Q: A loop methionine on the target, a pyridoxamine 5'-phosphate oxidase-like protein from Actinomycetes, touches four residues of our nanobody. What surrounds it?

Target: MISLDTLALQRTVLLETRKRDGSWVATPVSIVADAGRAYFRSYDAAGKAKRLRNFPQVRVAPCTMRGRPTGPAVAGSARLLSDEEAAPVRRMLAAKHPVLHGRLVPALHRRKGWTTLHYELTLEPS

Starting nanobody: QVQLVESGGGLVQAGGSLRLSCAASGSISMALYSGWYRQAPGKQRELVAAILYEGDIYYADSVKGRFTLSRDNAKNTVYLQMNSLKPEDTAVYYCNVEGDSEYWGQGTQVTVSS

Modelled complex:
Amino acid sequence: MISLDTLALQRTVLLETRKRDGSWVATPVSIVADAGRAYFRSYDAAGKAKRLRNFPQVRVAPCTMRGRPTGPAVAGSARLLSDEEAAPVRRMLAAKHPVLHGRLVPALHRRKGWTTLHYELTLEPS
Amino acid sequence: QVQLVESGGGLVQAGGSLRLSCAASGSISMALYSGWYRQAPGKQRELVAAILYEGDIYYADSVKGRFTLSRDNAKNTVYLQMNSLKPEDTAVYYCNVEGDSEYWGQGTQVTVSS
């Protein structure tokens, strides 16, 4: 079984979010972990953010850049974080990904008026 | 492993246009972002434009309205169309892709004469 700490050694993971018809959409996300908890982000307008508003259930797997899983998918859920909870997550993401999360995401938020949402990833027992 | 090869640089007069291409040796469809940086002599490398996995595109203020970024996932290629070029656009332009690792091209020189 993959632990959250092991999964977070990846720069990106494959996150599956559920559509209304029950099918899954796989997208790459940046992941960080701290104190046994794991986190990721999304723009509020992204497809995965829309799907998570409807269905918090997710699956997560390590993957290659081509989207091939390198290990089994693990079921879990995503909980939207408050602003206070999100602040340390933003710092961890920016430290792990200085370009994407330290420069691009803040710049796009500022220019496009997008809100960056942060989520806690919890893995479910099998 | 993914290798990135830039092309399309060169010498152009102010007001002219160039189209940069960045061809990847493998699929970039799952990249978290891909785009272009530039570095002028004596200056720090700056982000010019990037397209995120979701399709959203960032442009630096200095190039907005003049440069257009696009991505062709079938060809594993990212393009930068540069119009209304100015001497201050002179730099080495680097392709950059973020995925399972961070990938950089070797750079292509763009020189804009007044």
């Amino acid at each position: 079984m993959i632990s959250l700490d092991t999964l977070a050694l990846q720069r990106t993971v494959l996150l599956e979010t559920r559509k209304r018809d029950g099918s899954w959409v796989a997208t790459p996300v940046s992941i960080v972990a701290d104190a046994g908890r794991a986190y990721f982000r999304s723009y509020d307008a992204a497809g995965k953010a829309k799907r998570l508003r409807n269905f918090p259930q997710v699956r997560v797997a390590p993957c290659t850049m081509r989207g091939r899983p390198t290990g089994p998918a693990v079921a879990g859920s995503a909980r939207l974080l408050s602003d206070e909870e999100a602040a340390p997550v933003r710092r961890m993401l920016a430290a792990k990904h200085p370009v994407l999360h330290g420069r691009l995401v803040p710049a796009l938020h500022r220019r496009k008026g997008w809100t960056t949402l942060h989520y806690e990833l919890t893995l479910e027992p099998s | 492993q993914v290798q990135l090869v830039e092309s399309g640089g060169g010498l152009v007069q102010a007001g002219g246009s160039l189209r940069l291409s960045c061809a990847a040796s493998g699929s970039i469809s799952m990249a978290l972002y891909s785009g272009w940086y530039r570095q002028a002599p004596g200056k720090q490398r700056e982000l010019v434009a990037a397209i995120l996995y979701e399709g959203d595109i960032y442009y630096a203020d200095s190039v907005k309205g003049r440069f257009t970024l696009s991505r062709d996932n079938a060809k594993n290629t990212v393009y930068l169309q540069m119009n209304s070029l100015k001497p201050e656009d002179t730099a080495v332009y680097y392709c950059n892709v973020e995925g399972d690792s961070e990938y950089w091209g070797q750079g292509t020189q763009v020189t804009v004469s007044s």

A: That is target M65. The site continues across strands carrying target T12 and P28 to a helical patch around target L100, L104 and L108. All structures and outcomes here are predictions, not measurements. Numbering is sequential along each chain, and residues are the nanobody's unless marked as the target's.

Q: Would swapping the starting design for L32I+D56W+Y58L+G99D improve our hit?

A: No, a large predicted setback. L32 in CDR1 originally lies against target T12, P28, V29 and L100. D56 and Y58 in CDR2 meet target W114 and the helical patch, and G99 in CDR3 grazes target M65. The variant has no reliable pose, and no single substitution can be blamed.

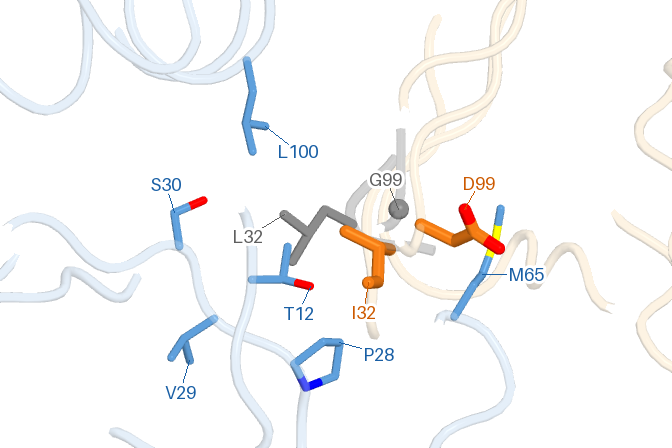
L32I and G99D overlaid on the earlier pose near target T12, P28 and M65, with old side chains gray, new ones orange and target residues blue. Only one of the repeated predictions is pictured each time, with dashes for its possible hydrogen bonds; the text follows the consensus of the predictions, so the two can differ.

Q: Would you keep or drop A50V+D56A+Y58F+G99A?

A: Keep it; predicted binding improves greatly, making this the working design. V50 in CDR2 retains target L104, and F58 retains target L104, A107, L108 and R111, while A56 gives up target W114. A99 rests on target M65 and hydrogen-bonds through its backbone to target T12. S27 also gains a backbone bond to target M65. A less polar CDR2 may suit the leucine-rich patch, but the four substitutions share the credit.

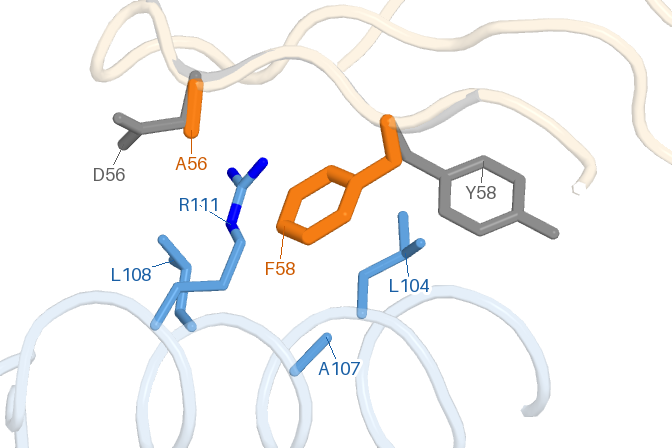
Y58F and D56A near target L104, L108 and R111, with the old binder overlaid on the new pose.

Q: How does M30F+E98T+S101D+Y103W look for binding?

A: Very poor in the prediction, with no dependable pose. In the working design, M30 in CDR1 touches target L14 and A26. In CDR3, Y103 meets target M65, S101 brushes target R11, and E98 forms a salt bridge with that arginine. Threonine cannot supply the charge, which is one possible cause.

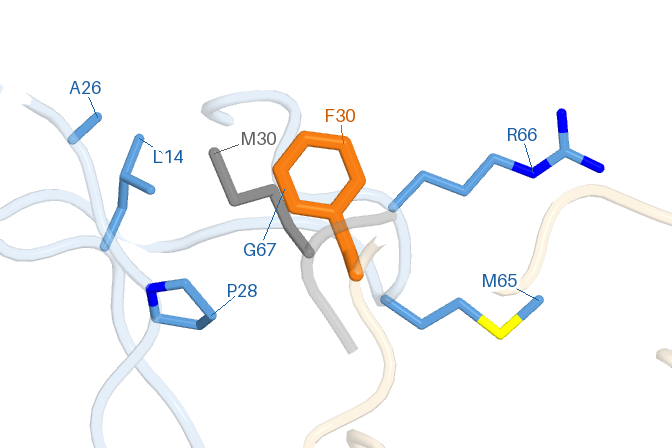
M30F near target L14, A26 and P28.

Q: Would A99W improve on the working design?

A: No, modelled binding falls sharply. Tryptophan still reaches target M65, but the hydrogen bonds to target T12 disappear, and V97 loses target M65. The bulky ring probably keeps CDR3 from lying close.

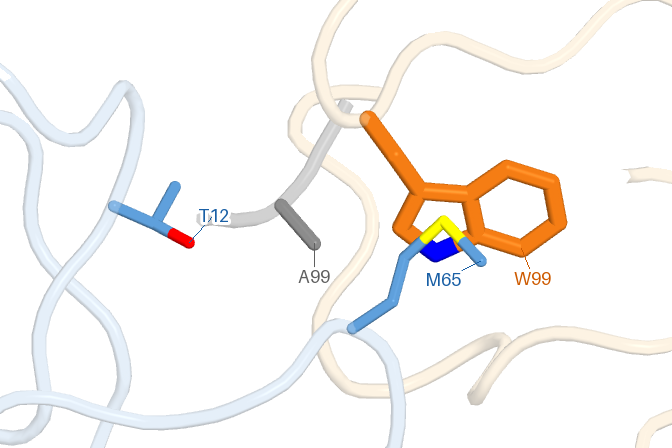
A99W near target T12 and M65.

Q: Keep or drop G26F+S27F+V97W+E102Q?

A: Drop it; predicted binding suffers badly. F26 in CDR1 gains target R66, but F27 lacks serine's backbone bond to target M65. In CDR3, W97 loses that methionine and Q102 leaves target R11. The pose moves, perhaps to accommodate three new rings.

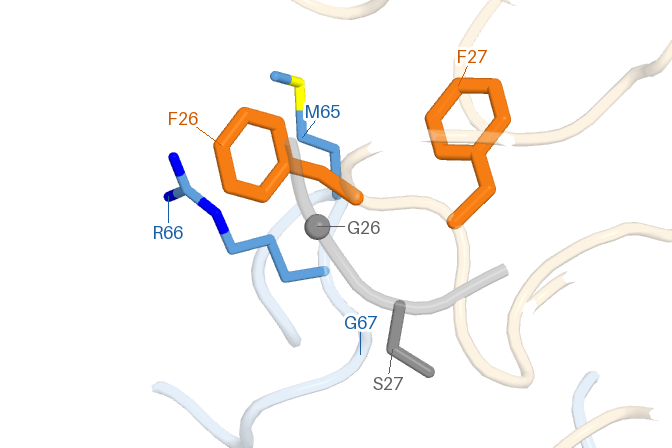
S27F and G26F near target M65, R66 and G67.

Q: How does I28P look?

A: Very poor; the prediction no longer settles on a pose. I28 only grazes target M65, so contacts explain little. Proline restricts the backbone and may distort CDR1.

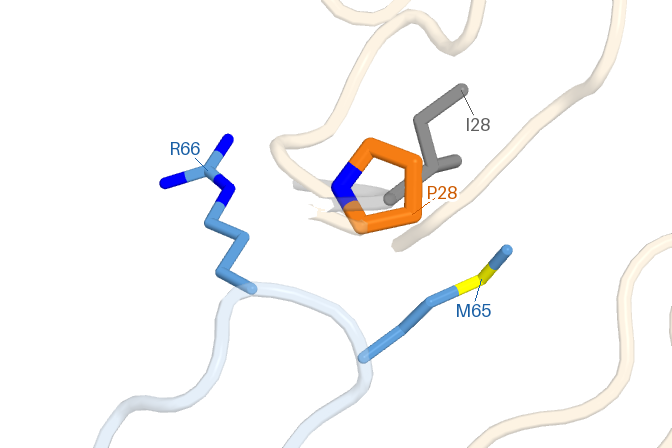
I28P near target M65 and R66.

Q: Would switching to L52F help?

A: No, it is a major computed setback, without a trustworthy pose. L52 in CDR2 lightly touches target Y43, L100, L104 and L108. A ring suits such neighbors chemically, but may not fit in this arrangement.

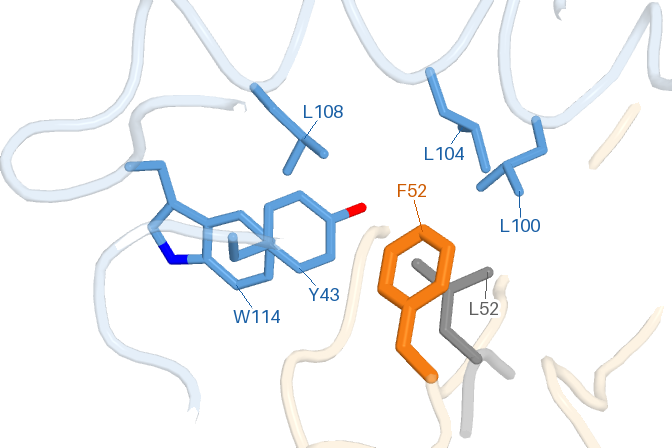
L52F near target Y43, L100, L104 and L108.

Q: Would you keep L32Y?

A: Drop it; expected binding is far worse, and the pose becomes uncertain. L32 sits against target P28, S30 and L100, where the strands meet the helical patch. Tyrosine may be too large for that junction.

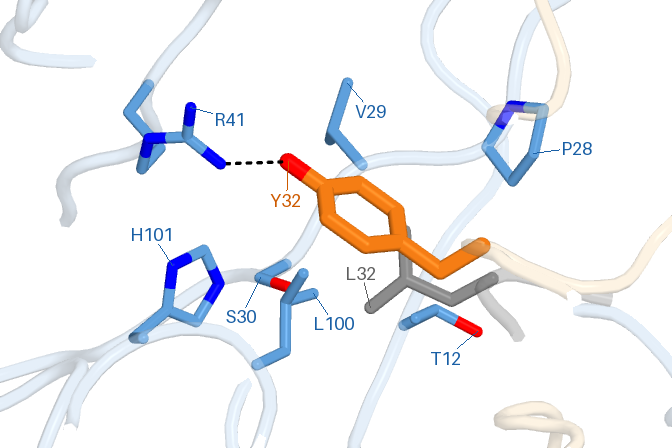
L32Y near target P28, S30 and L100.

Q: How does L32E look for binding?

A: Very poor, again with no reliable predicted pose. Glutamate would put a charge against target P28 and L100, where shedding water is costly. Together with tyrosine, it suggests a need for a compact, nonpolar side chain.

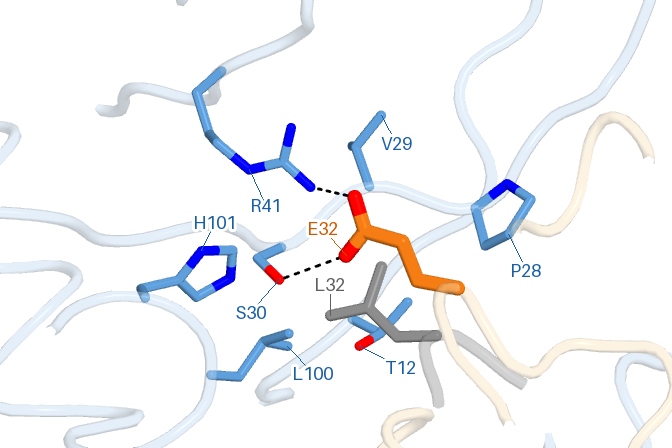
L32E near target P28, S30 and L100.

Q: Would G26K+Y33L+A56S+F58Y improve our hit?

A: No, a large predicted setback. K26 finds no stable partner, L33 in CDR1 keeps target L100, S56 meets target L108, and Y58 loses target A107. S27's backbone bond and M30's contacts with target L14 and A26 also go, so the cost may lie partly in CDR1.

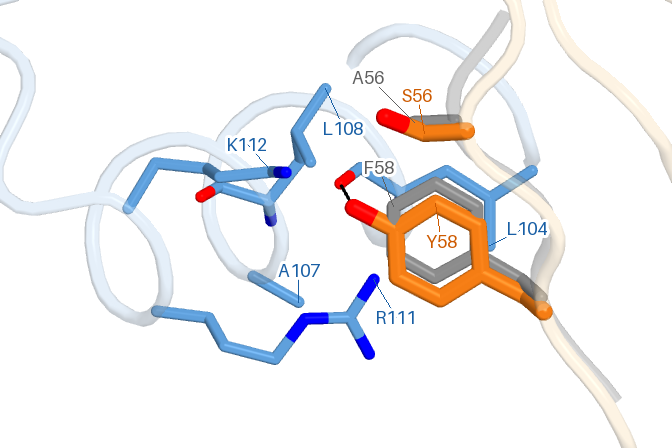
F58Y and A56S near target L104, A107, L108 and R111.

Q: Keep or drop L52F+V97L+A99Q+E102G?

A: Drop it; modelled binding suffers. F52 does nestle against target L100, L104 and L108, but in a shifted pose. L97 and Q99 leave target M65, Q99 moving to target V99, and G102 loses target R11. Better packing on the helical patch apparently fails to offset the loosened loop contacts.

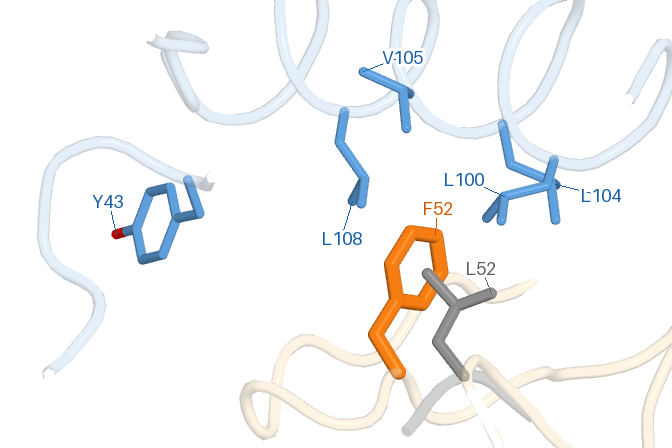
L52F near target L100, L104 and L108.

Q: How does A31D+V50P+F58Y+Y103R look?

A: Very poor, with no convincing predicted pose. It places a charge at CDR1 position 31, which skims target P28, and another where Y103 covers target M65. Proline and tyrosine replace two residues lying on target L104. Their separate effects are unknown.

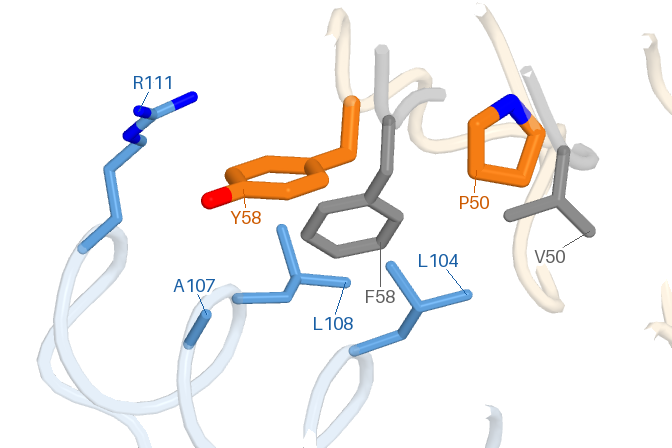
F58Y and V50P near target L104, A107 and L108.

Q: Would M30S improve on the working design?

A: No, predicted binding drops steeply and the pose is unresolved. Short, polar serine probably cannot replace methionine's flexible, nonpolar reach to target L14 and A26.

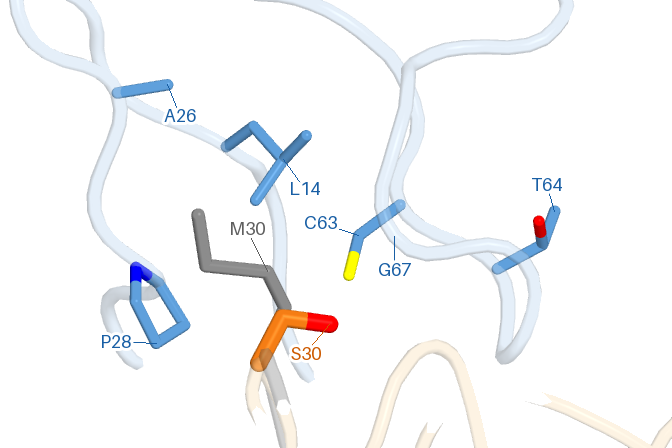
M30S overlaid on the earlier pose near target L14, A26 and P28.

Q: Would you keep or drop S27Y?

A: Keep it; predicted binding improves, and it becomes the working design. Tyrosine preserves the backbone bond to target M65 and adds packing against target R66 and G67, plausibly because a flat ring lies well along that loop. M30 trades target A26 for target C63 and T64, and L32 regains target T12, although E98 loses some packing. The earlier F27 came with three other substitutions, so it does not show that the hydroxyl matters.

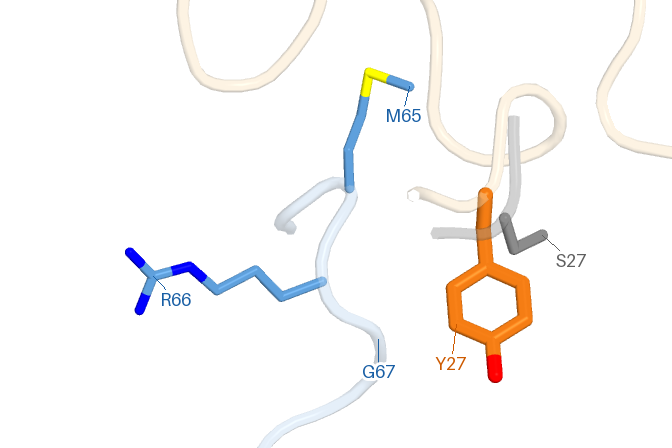
S27Y near target M65, R66 and G67.

Q: How does S29M look for binding?

A: Very poor in the model. This CDR1 position hardly touches the target, skimming target P28 before and target M65 after. Yet M30 loses target T64, and D100 in CDR3 loses its hydrogen bond to the backbone of target M65, suggesting an indirect effect through loop shape.

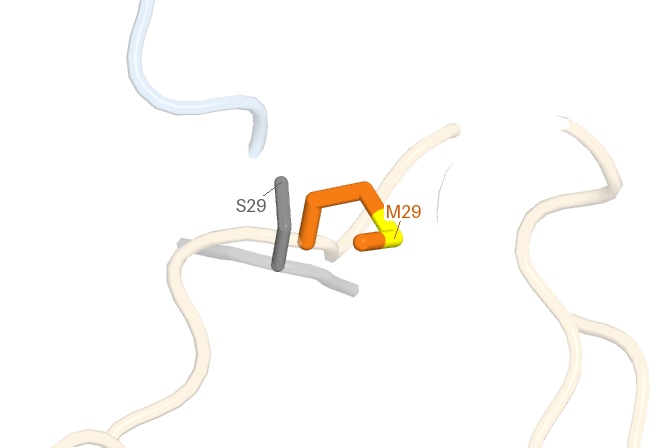
S29M, with no target residue close enough to be drawn.

Q: Would swapping to L32P+Y53H+V97A+D100M help?

A: No, a large predicted setback with no settled pose. Proline replaces L32 at the junction, histidine shrinks the CDR2 ring on target T27 and P28, and alanine shortens the contact with target M65. Methionine cannot reproduce D100's side-chain hydrogen bond. Any of these could contribute.

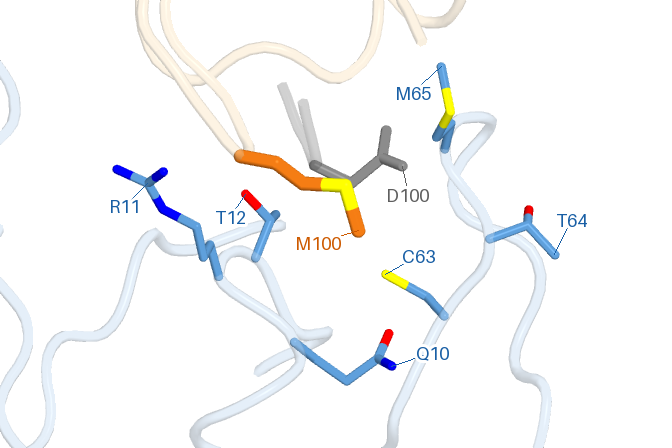
D100M near target T64 and M65.

Q: Keep or drop L32D+L52F+Y53I+E54V?

A: Drop it; computed binding suffers greatly, and no dependable pose emerges. Aspartate brings charge to the junction, as L32E did. In CDR2, the residue on target L104 grows, Y53's ring on target T27 and P28 goes, and valine removes E54's salt bridge with target K48. Their effects cannot be separated.

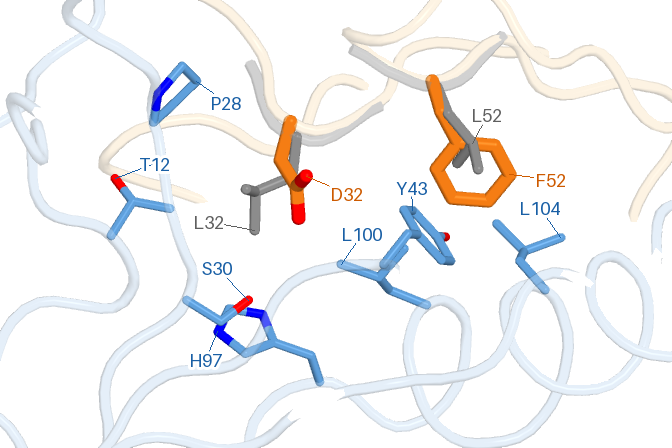
L32D and L52F overlaid on the earlier pose near target P28, L100 and L104.

Q: Which design is best overall?

A: The one carrying S27Y+A50V+D56A+Y58F+G99A. It is predicted to bind far better than the start, with moderate confidence in its interface.

Final nanobody: QVQLVESGGGLVQAGGSLRLSCAASGYISMALYSGWYRQAPGKQRELVAVILYEGAIFYADSVKGRFTLSRDNAKNTVYLQMNSLKPEDTAVYYCNVEADSEYWGQGTQVTVSS

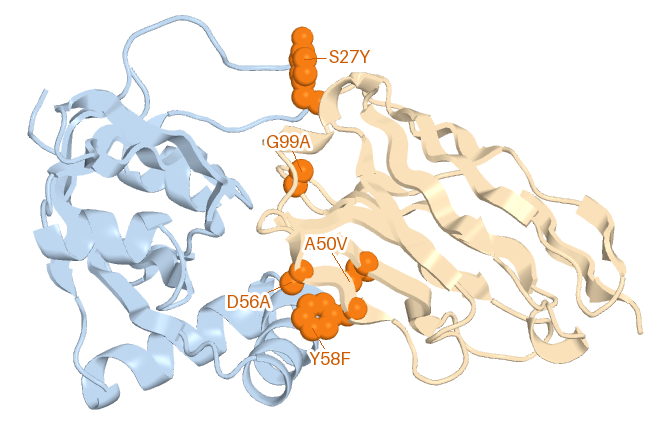
The final complex, with the target pale blue, the binder pale orange and side chains that differ from the start as orange spheres.

Q: What does this target want from a binder?

A: The predictions favor close cover of the target's M65 loop: tyrosine at 27, methionine at 30 and a small residue at 99, supported by V97, D100 and Y103. They favor leucine at 32, between target P28 and L100. V50, L52 and F58 give the helical patch nonpolar partners, while E54 and E98 pair with target K48 and R11, though support for 50, 54, 58 and 98 comes only from combined substitutions.

They disfavor charge or a large ring at 32, bulk at 99, phenylalanine at 52 and serine at 30. Proline at 28 and methionine at 29 also fare badly, so even CDR1 residues with little target contact deserve care.